The surface covered by this antibody Fv ran along the helices near the target's N-terminus and onto an adjoining strand, mixing hydrophobic patches with charged side chains. The target was a ParE-like toxin of a type II toxin-antitoxin system from Caenispirillum bisanense.

Target sequence: MTHLVALPRFQKAAKKMRPAEKAALHDAIRAVVADPAVGDMKVGDLAGTRVHKYRYQATQMLLAYSVSDDGGTITLQAIGTHENFYRDLKRD

Starting Fv: VH: EVQLVESGGGLVQPGGSLRLSCAASGFTIGSFDMHWVRQAPGKGLEWVSAIKGGTGATYYADSVKGRFTISRDNSKNTLYLQMNSLRAEDTAVYYCARERYSDDLPWESKFVWGQGTLVTVSS VL: DIQMTQSPSSLSASVGDRVTITCQASQDIIYALNWYQQKPGKAPKLLIYDADDLDTGVPSRFSGSGSGTDFTFTISSLQPEDIATYYCQQGLLYPYTFGQGTKVEIK

Folding the sequences together gives this model.
């Protein structure tokens, strides 16, 4: 059974969202739970992190997460809309 | 005003079938996530099924998968629950509900309920 | 499935008392926690959504707090019309799941 954990950075970002943005985020999280491999695996400093792209209206959103070695835990790491997203993800 | 009115409940024997209807008014049913939630007499709330606004993707509780089918008819603004192979443990009041995420209707509840329809499955 | 555990199962309090109900999720649901009120013979009514946001028309004596797995619902000053059963519900993942309910009575 897949288990979710949300990092504090993720929780803060999600709390700031408007209700319609939260709805799109919920659907994105459900997609990741249904298929943890849906996000593109990153390399280099972000090895082990996957990024799932989804749309909210005209905006492309990025959902960063990792999957534990046994596949049982999905850690929600960050949400963002900008290329600086990867820089911010590395800091914490 | 936003209203949801359930109908179609009644007494049915085990193994029987019923179709529940939920007539919606004050909004377009296909634009919102719609749910069925049930409550056995003297018991808590149990989510049964959902149909997504727009796409119409459907989801079911494990206890009803393969037996119940959620659907909607946008021309009649009506949500349905087809219940087949009914069991005694399906006895409950069945509520339909509208879930809204948007903030463009601040005068409406984020989760509106109908008043329910009773289904009794008994020999 | 995400299990939701409410405490207590029932309580009695006097008019004007502060009432607190807790809800624990079996895994992280971030903020996706709703609170409902159900009076005898009536449909549930949403009070709080997303852990701490009041639904439209809900009196300010009702509040919610928490994130992650641990959530709290508070009635700051219990009124006679607040006699009801209260349910928490997670809305992050399907199936949506409810706590078992807390019955609130007046002494």
């Amino acid at each position: 059974m897949t288990h979710l954990v949300a990092l504090p950075r993720f929780q803060k970002a999600a709390k700031k969202m408007r209700p319609a943005e939260k709805a799109a985020l919920h659907d994105a999280i459900r997609a990741v739970v249904a298929d943890p491999a849906v996000g593109d695996m990153k390399v280099g400093d972000l090895a082990g992190t996957r990024v799932h792209k989804y749309r909210y209206q005209a905006t492309q959103m990025l959902l960063a997460y990792s999957v534990s070695d046994d596949g049982g835990t999905i850690t929600l790491q960050a949400i963002g809309t900008h290329e600086n997203f990867y820089r911010d993800l590395k800091r914490d | 005003e936003v209203q949801l009115v359930e109908s179609g409940g009644g007494l049915v024997q085990p193994g029987g079938s019923l179709r529940l209807s939920c007539a919606a008014s004050g909004f377009t049913i296909g634009s919102f996530d719609m749910h069925w939630v049930r409550q056995a007499p003297g018991k808590g709330l149990e989510w049964v099924s959902a149909i997504k606004g727009g796409t119409g993707a459907t989801y079911y509780a494990d206890s009803v998968k393969g037996r119940f089918t959620i659907s909607r008819d946008n021309s009649k603004n009506t949500l349905y629950l087809q219940m087949n192979s009914l069991r005694a443990e399906d006895t409950a009041v069945y509520y339909c509900a509208r879930e809204r995420y948007s903030d463009d209707l601040p005068w409406e509840s984020k989760f509106v309920w109908g008043q329910g329809t009773l289904v009794t499955v008994s020999s | 499935d995400i299990q939701m555990t409410q405490s207590p199962s029932s309580l009695s309090a006097s008019v004007g008392d502060r009432v607190t109900i807790t809800c624990q999720a079996s895994q992280d649901i971030i903020y996706a926690l709703n609170w409902y009120q159900q009076k005898p013979g009536k449909a549930p009514k949403l009070l709080i959504y997303d852990a701490d946001d009041l639904d439209t028309g809900v009196p300010s004596r009702f509040s919610g707090s928490g994130s992650g797995t641990d959530f709290t619902f508070t009635i700051s000053s219990l009124q006679p019309e607040d006699i009801a059963t209260y349910y928490c519900q997670q809305g992050l993942l399907y199936p949506y799941t409810f706590g078992q309910g807390t019955k609130v009575e007046i002494k």

All structures and binding effects here were inferred by computation, not observed in experiments. Binder residues carry H: or L: for the heavy or light chain, numbered sequentially along each, and target residues have no prefix. Each design was built on the running best and compared with it.

The first design was L:Asp50Gln + L:Leu92Trp. L:Asp50 had formed a salt bridge with Lys22, while L:Leu92 lay against His26 and Ile29 and hydrogen-bonded to Arg30 through its backbone. The pair was predicted to be strongly deleterious. No reliable pose emerged, but losing the charge or forcing an indole into a leucine's space could have been responsible.

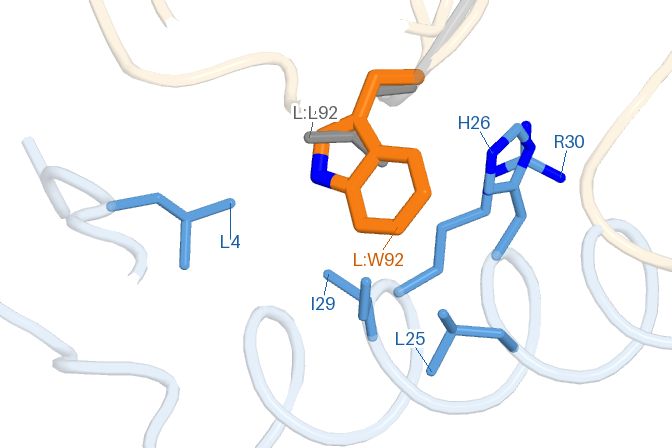
L:Leu92Trp laid onto the earlier pose, with the old side chain gray, the new one orange, and target residues including His26, Ile29 and Arg30 blue. Dashes in these pictures mark polar contacts in a single prediction; some don't hold up in repeat predictions, and the text doesn't count them.

Next, H:Ser102Asp + L:Tyr94Phe changed a serine that grazed Pro19 and a tyrosine that rested on Arg30. The predicted effect was neutral. The aspartate brushed Ala20 and the phenylalanine stayed on Arg30, suggesting that this contact did not need the hydroxyl.

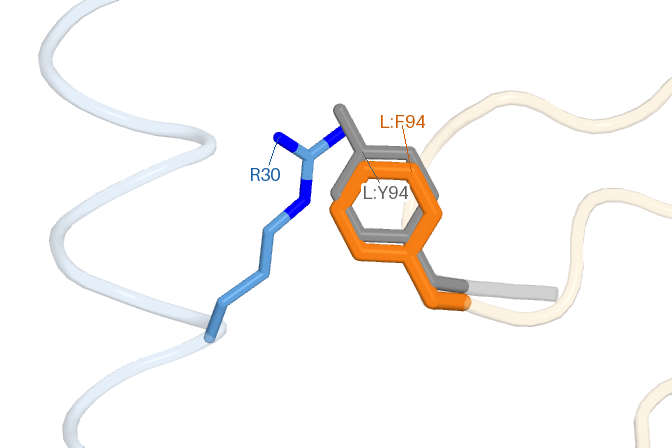
L:Tyr94Phe beside Arg30.

L:Gln27Leu + L:Tyr94Gln replaced the same ring on Arg30, along with a glutamine that touched His3 and hydrogen-bonded to the backbone of Leu4. This design was expected to be a much weaker binder and could not be placed with confidence. A leucine side chain cannot make that hydrogen bond, and glutamine offers arginine no aromatic face, so either loss may have mattered.

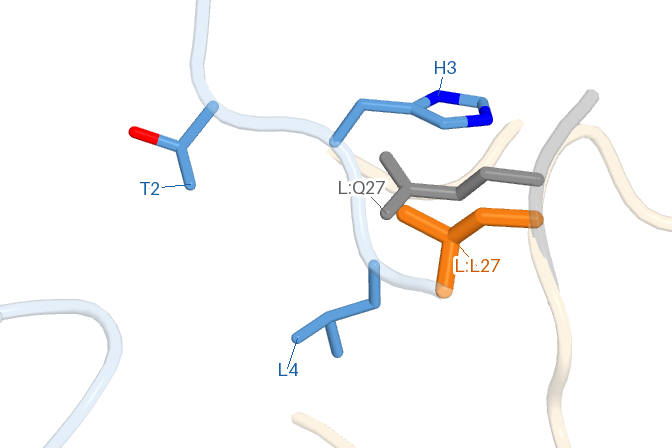
L:Gln27Leu laid onto the earlier pose, near Thr2, His3 and Leu4.

In L:Ala32His + L:Tyr96Met, the original residues made only glancing contact, with His26 and Arg30 respectively. The edits were predicted to be very harmful. The new histidine pressed against His26, and methionine still only skimmed Arg30. These contacts did not explain so large a penalty.

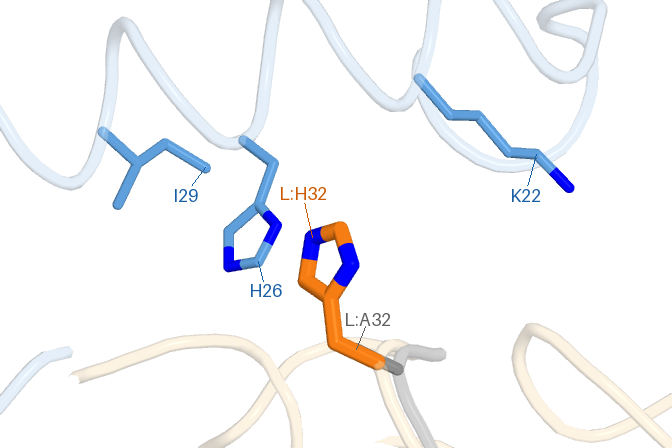
L:Ala32His with Lys22, His26 and Ile29.

H:Tyr101Leu + L:Tyr96Arg exchanged two tyrosines, the first lying on Ala23 and the second at the edge of Arg30. A weaker binder was expected. Leucine kept the Ala23 contact and gained a backbone-to-backbone hydrogen bond with Ala20, but the new arginine sat close to Arg30, making charge repulsion a plausible cause.

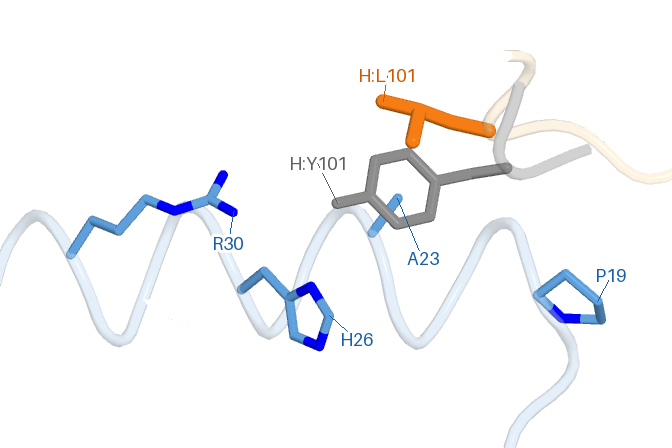
H:Tyr101Leu with Pro19, Ala23, His26 and Arg30.

H:Tyr101Ile + L:Ala32His revisited the tyrosine on Ala23 and the alanine beside His26. The combination was predicted to be strongly deleterious, with no dependable pose. Both designs containing L:His32 had now fared badly, hinting that histidine fitted poorly there, although it was never tried alone.

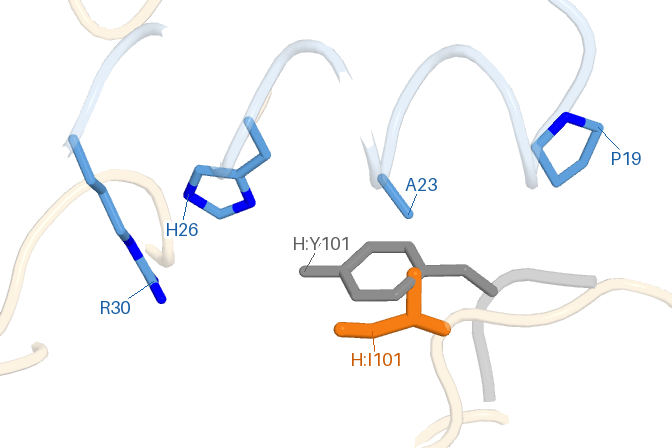
H:Tyr101Ile near Pro19, Ala23, His26 and Arg30.

H:Gly30Ser + H:Ser102Asp altered a glycine with no lasting target contact and the serine bordering Pro19. This was predicted to be harmless but no improvement, so the starting Fv remained the running best. H:Ser30 stayed off the target and H:Asp102 just reached Ala20, probably too peripheral to matter.

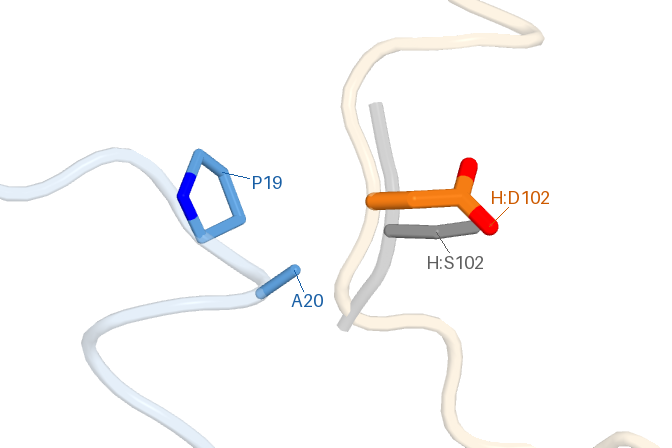
H:Ser102Asp beside Pro19 and Ala20.

Neither residue replaced in H:Phe32Tyr + H:Leu105Asn touched the target consistently. The pair was predicted to be beneficial and became part of the running best. The new side chains made no steady contact either, so the interface offered no direct explanation.

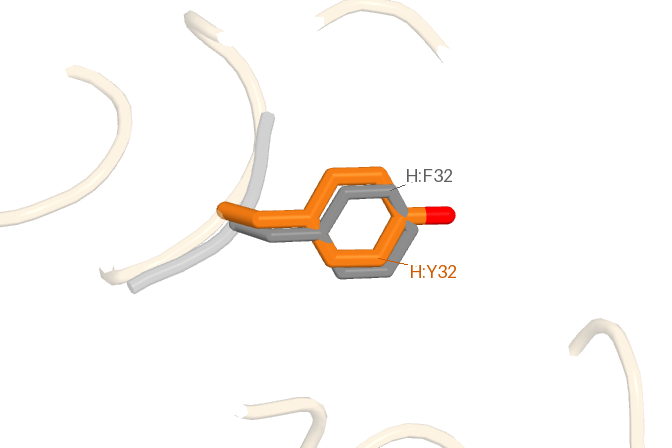
H:Phe32Tyr, with no target residue close enough to draw.

H:Arg100Asn + H:Ser109Glu changed two CDR-H3 residues that also lacked stable contacts. The edits were predicted to be neutral and were not kept. Both positions stayed off the target, while elsewhere H:Tyr101 gained a backbone hydrogen bond with Ala20, H:Asp103 met Ala20, and L:Tyr31 reached Lys15. Extra contacts evidently did not guarantee a better design.

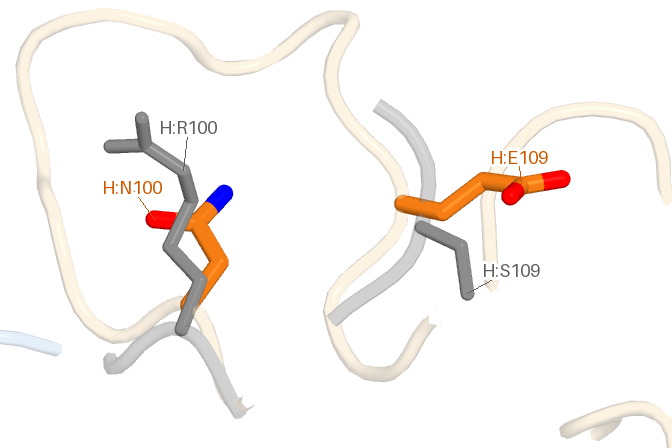
H:Arg100Asn + H:Ser109Glu, with no target residue within drawing range.

In H:Asp104Asn + L:Gly91Pro, the aspartate had no regular partner on the target, and the glycine's backbone hydrogen-bonded to Arg30. The result was expected to be a stronger binder, and both edits were carried forward. Proline kept the bond, and asparagine remained out of contact. L:Tyr31 traded Ala14 and Lys22 for Lys15, and H:Tyr101 left Ala23. Proline may have stiffened CDR-L3 in a useful shape, but the two effects could not be separated.

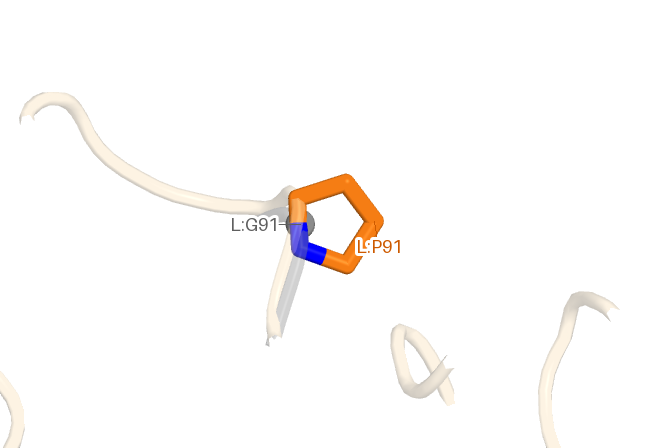
L:Gly91Pro, shown without target residues.

H:Tyr101Arg + L:Tyr94Phe replaced tyrosines that now rested on Pro19 and Arg30, respectively. The change was predicted to be harmful, even though arginine lay against Ala23 and formed a salt bridge with Asp27. Phenylalanine held its place on Arg30 and had been tolerated earlier, so arginine was the likelier cause. Perhaps the bridge did not repay the cost of taking a flexible, charged side chain out of water.

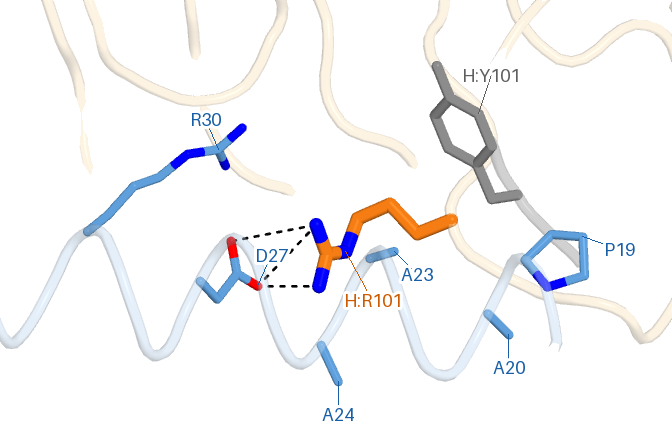
H:Tyr101Arg with target residues including Pro19, Ala23 and Asp27.

L:Tyr31Gln + L:Asp53Tyr removed a ring lying against Gln11 and Lys15 and an aspartate that grazed Lys22. The prediction was deleterious. Glutamine retained only Lys15, while L:Tyr53 and L:Tyr49 met Pro19 and L:Asp28 hydrogen-bonded to Gln11. Those gains apparently failed to offset wider losses: L:Asp28 left Val5, L:Ile30 left Gln11, and the bridge from L:Asp50 to Lys22 broke.

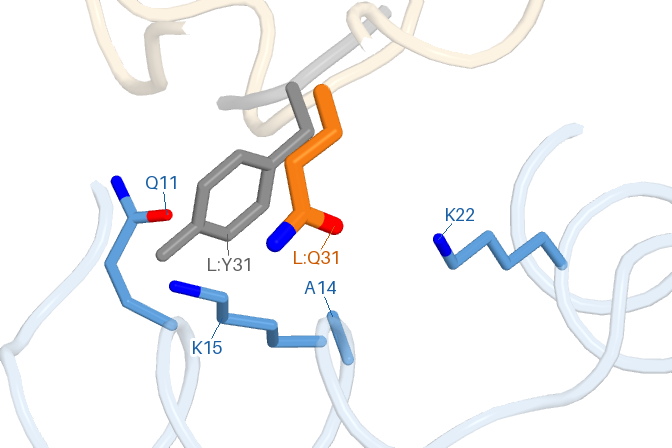
L:Tyr31Gln among Gln11, Ala14, Lys15 and Lys22.

L:Ala32Val + L:Asp50Trp enlarged the alanine at the edge of His26 and the aspartate that touched and salt-bridged Lys22. Predicted to be helpful, both edits joined the running best. Valine settled against His26, and tryptophan spread over Pro19, Lys22 and His26, with a backbone hydrogen bond to Lys15. H:Tyr101 regained Ala23, and L:Tyr31 regained Ala14 and Lys22. Fuller nonpolar packing around His26 was a likely reason.

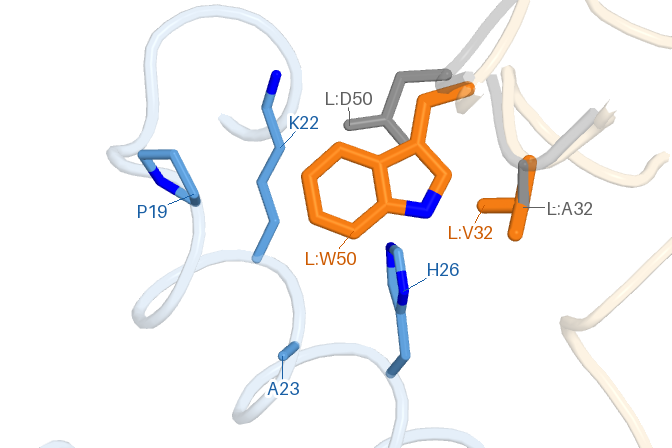
L:Ala32Val + L:Asp50Trp with Pro19, Lys22, Ala23 and His26.

L:Trp50Asp + L:Pro91Ala then took away that broad tryptophan contact and changed the proline whose backbone bonded to Arg30. The outcome was predicted to be neutral, leaving the running best in place. Alanine preserved the bond, L:Leu92 lost His26, and both L:Asp50 and L:Asp53 formed salt bridges with Lys22. Charge pairing may have made up for the lost packing.

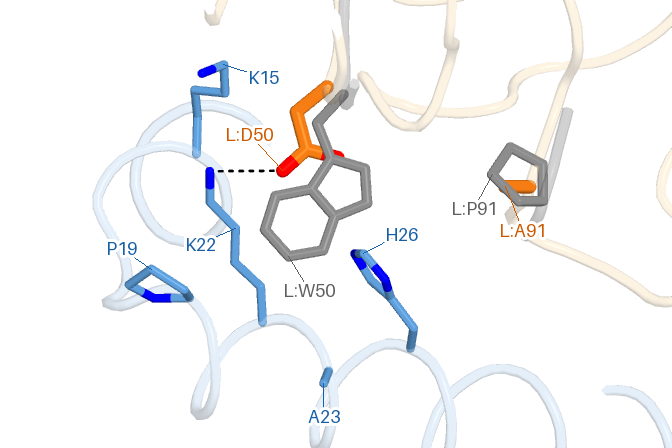
L:Trp50Asp + L:Pro91Ala with Lys15, Pro19, Lys22, Ala23 and His26.

H:Asp103Ser + L:Tyr94Phe edited the ring on Arg30 and an aspartate that by now nestled against Arg18 and Ala20. That aspartate salt-bridged Arg18 and hydrogen-bonded to Tyr56 and the Ala20 backbone. A far weaker binder was expected. Serine held none of these contacts, and H:Asp33 ended up near the like-charged Asp27. Since phenylalanine again stayed on Arg30, losing the carboxylate's network was the probable cause.

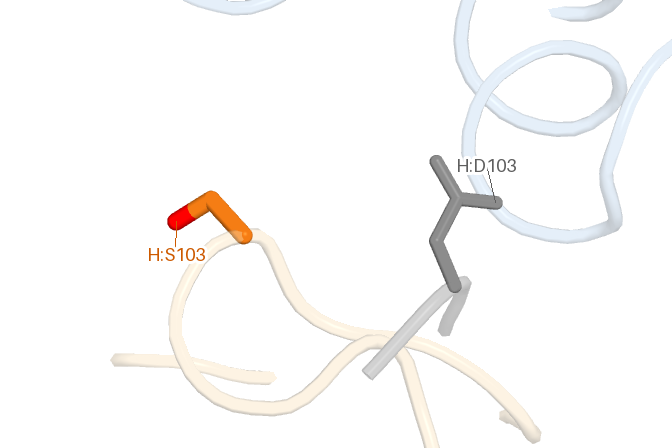
H:Asp103Ser with the old binder laid onto the new pose and no target residue near enough to draw.

H:Ser109Asn + L:Trp50Asp changed a serine away from the interface and the tryptophan covering Pro19, Lys22 and His26. This was predicted to be harmless, without a gain. Asparagine made no steady contact, and L:Asp50 and L:Asp53 again paired with Lys22. Tryptophan had now seemed dispensable twice, suggesting that L:Val32 supplied much of their joint benefit, although each reversal included another edit.

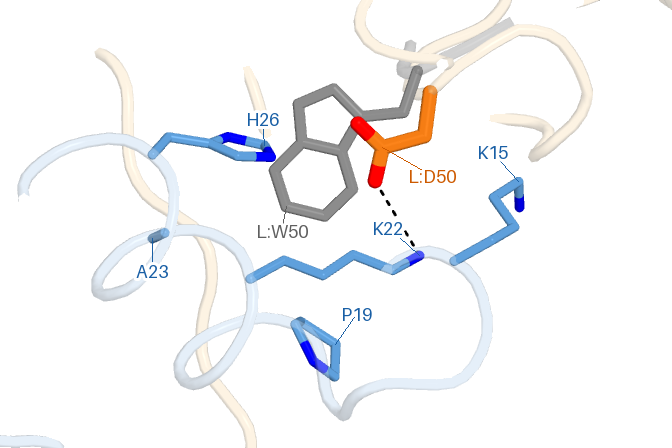
L:Trp50Asp near Lys15, Pro19, Lys22, Ala23 and His26.

In L:Leu93Phe + L:Tyr96Gln, the leucine had been tucked against Leu4, Arg30 and Val33, and the tyrosine now hydrogen-bonded to Arg30. The edits were predicted to be severely deleterious. Phenylalanine kept Leu4 and Val33 but lost Arg30, which glutamine scarcely reached. L:Gln27 also lost its bond to Leu4, and L:Leu92 left Ile29. A looser hold on Arg30 and a bulkier ring may together have unsettled CDR-L3.

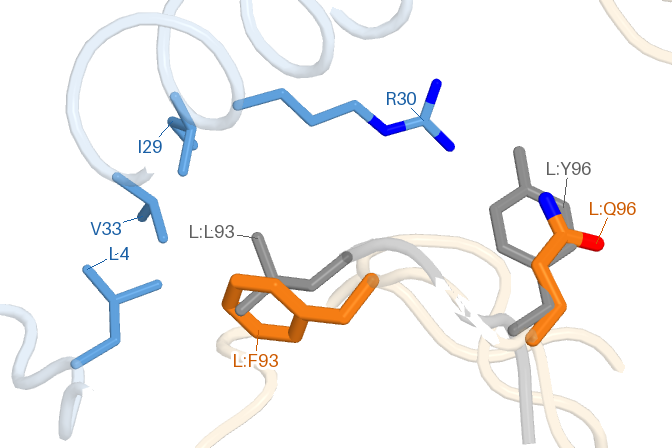
L:Leu93Phe + L:Tyr96Gln with Leu4, Ile29, Arg30 and Val33.

H:Tyr101Trp + L:Trp50Asn replaced the tyrosine on Pro19 and Ala23 and the tryptophan across Pro19, Lys22 and His26. The predicted effect was neutral, and the edits were not kept. H:Trp101 preserved both contacts, suggesting that another aromatic ring could serve. L:Asn50 only brushed Lys22 and His26, but L:Asp53 bridged to Lys22, possibly compensating.

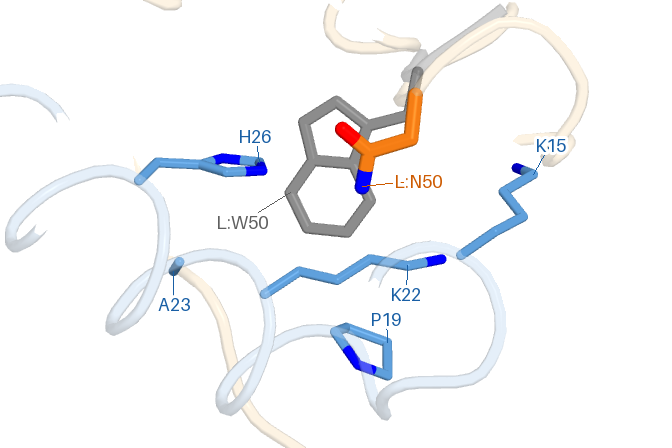
L:Trp50Asn with Lys15, Pro19, Lys22, Ala23 and His26.

The best design overall carried H:Phe32Tyr + H:Asp104Asn + H:Leu105Asn + L:Ala32Val + L:Asp50Trp + L:Gly91Pro. It had a confidently modelled interface and was expected to be a much stronger binder than the start.

Final Fv: VH: EVQLVESGGGLVQPGGSLRLSCAASGFTIGSYDMHWVRQAPGKGLEWVSAIKGGTGATYYADSVKGRFTISRDNSKNTLYLQMNSLRAEDTAVYYCARERYSDNNPWESKFVWGQGTLVTVSS VL: DIQMTQSPSSLSASVGDRVTITCQASQDIIYVLNWYQQKPGKAPKLLIYWADDLDTGVPSRFSGSGSGTDFTFTISSLQPEDIATYYCQQPLLYPYTFGQGTKVEIK

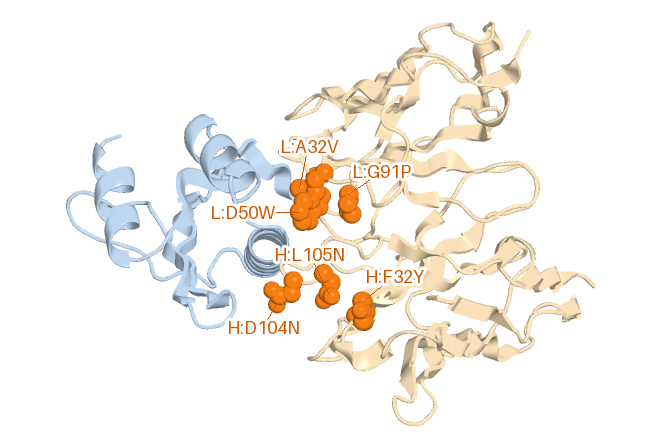
The whole final complex, with the target pale blue, the binder pale orange, and side chains that differ from the start as orange spheres.

The predictions favored a binder whose light chain carried most of the interface. CDR-L3 surrounded Arg30 with backbone hydrogen bonds from L:Pro91 and L:Leu92, an aromatic ring at L:94 and a hydrogen bond from L:Tyr96, while L:Leu92 and L:Leu93 covered Ile29, Leu4 and Val33. In CDR-L1, polar L:Gln27 and L:Asp28 bonded to the strand's backbone, aromatic L:Tyr31 lay against the helices, and compact, nonpolar L:Val32 met His26. The heavy chain added a tyrosine or tryptophan at H:101 over Pro19 and Ala23. Complementary charges completed the interface, notably H:Asp103 at Arg18, along with the unedited H:Lys52 at Asp27 and L:Asp52 at Lys15.

Alongside L:Val32, position L:50 accepted tryptophan, aspartate or asparagine. Because the edits came in pairs, individual blame remained an inference, but the predictions favored avoiding bulkier rings at L:92 and L:93, histidine at L:32, nonaromatic residues at H:101, further positive charge beside Arg30, and loss of the carboxylate at H:103.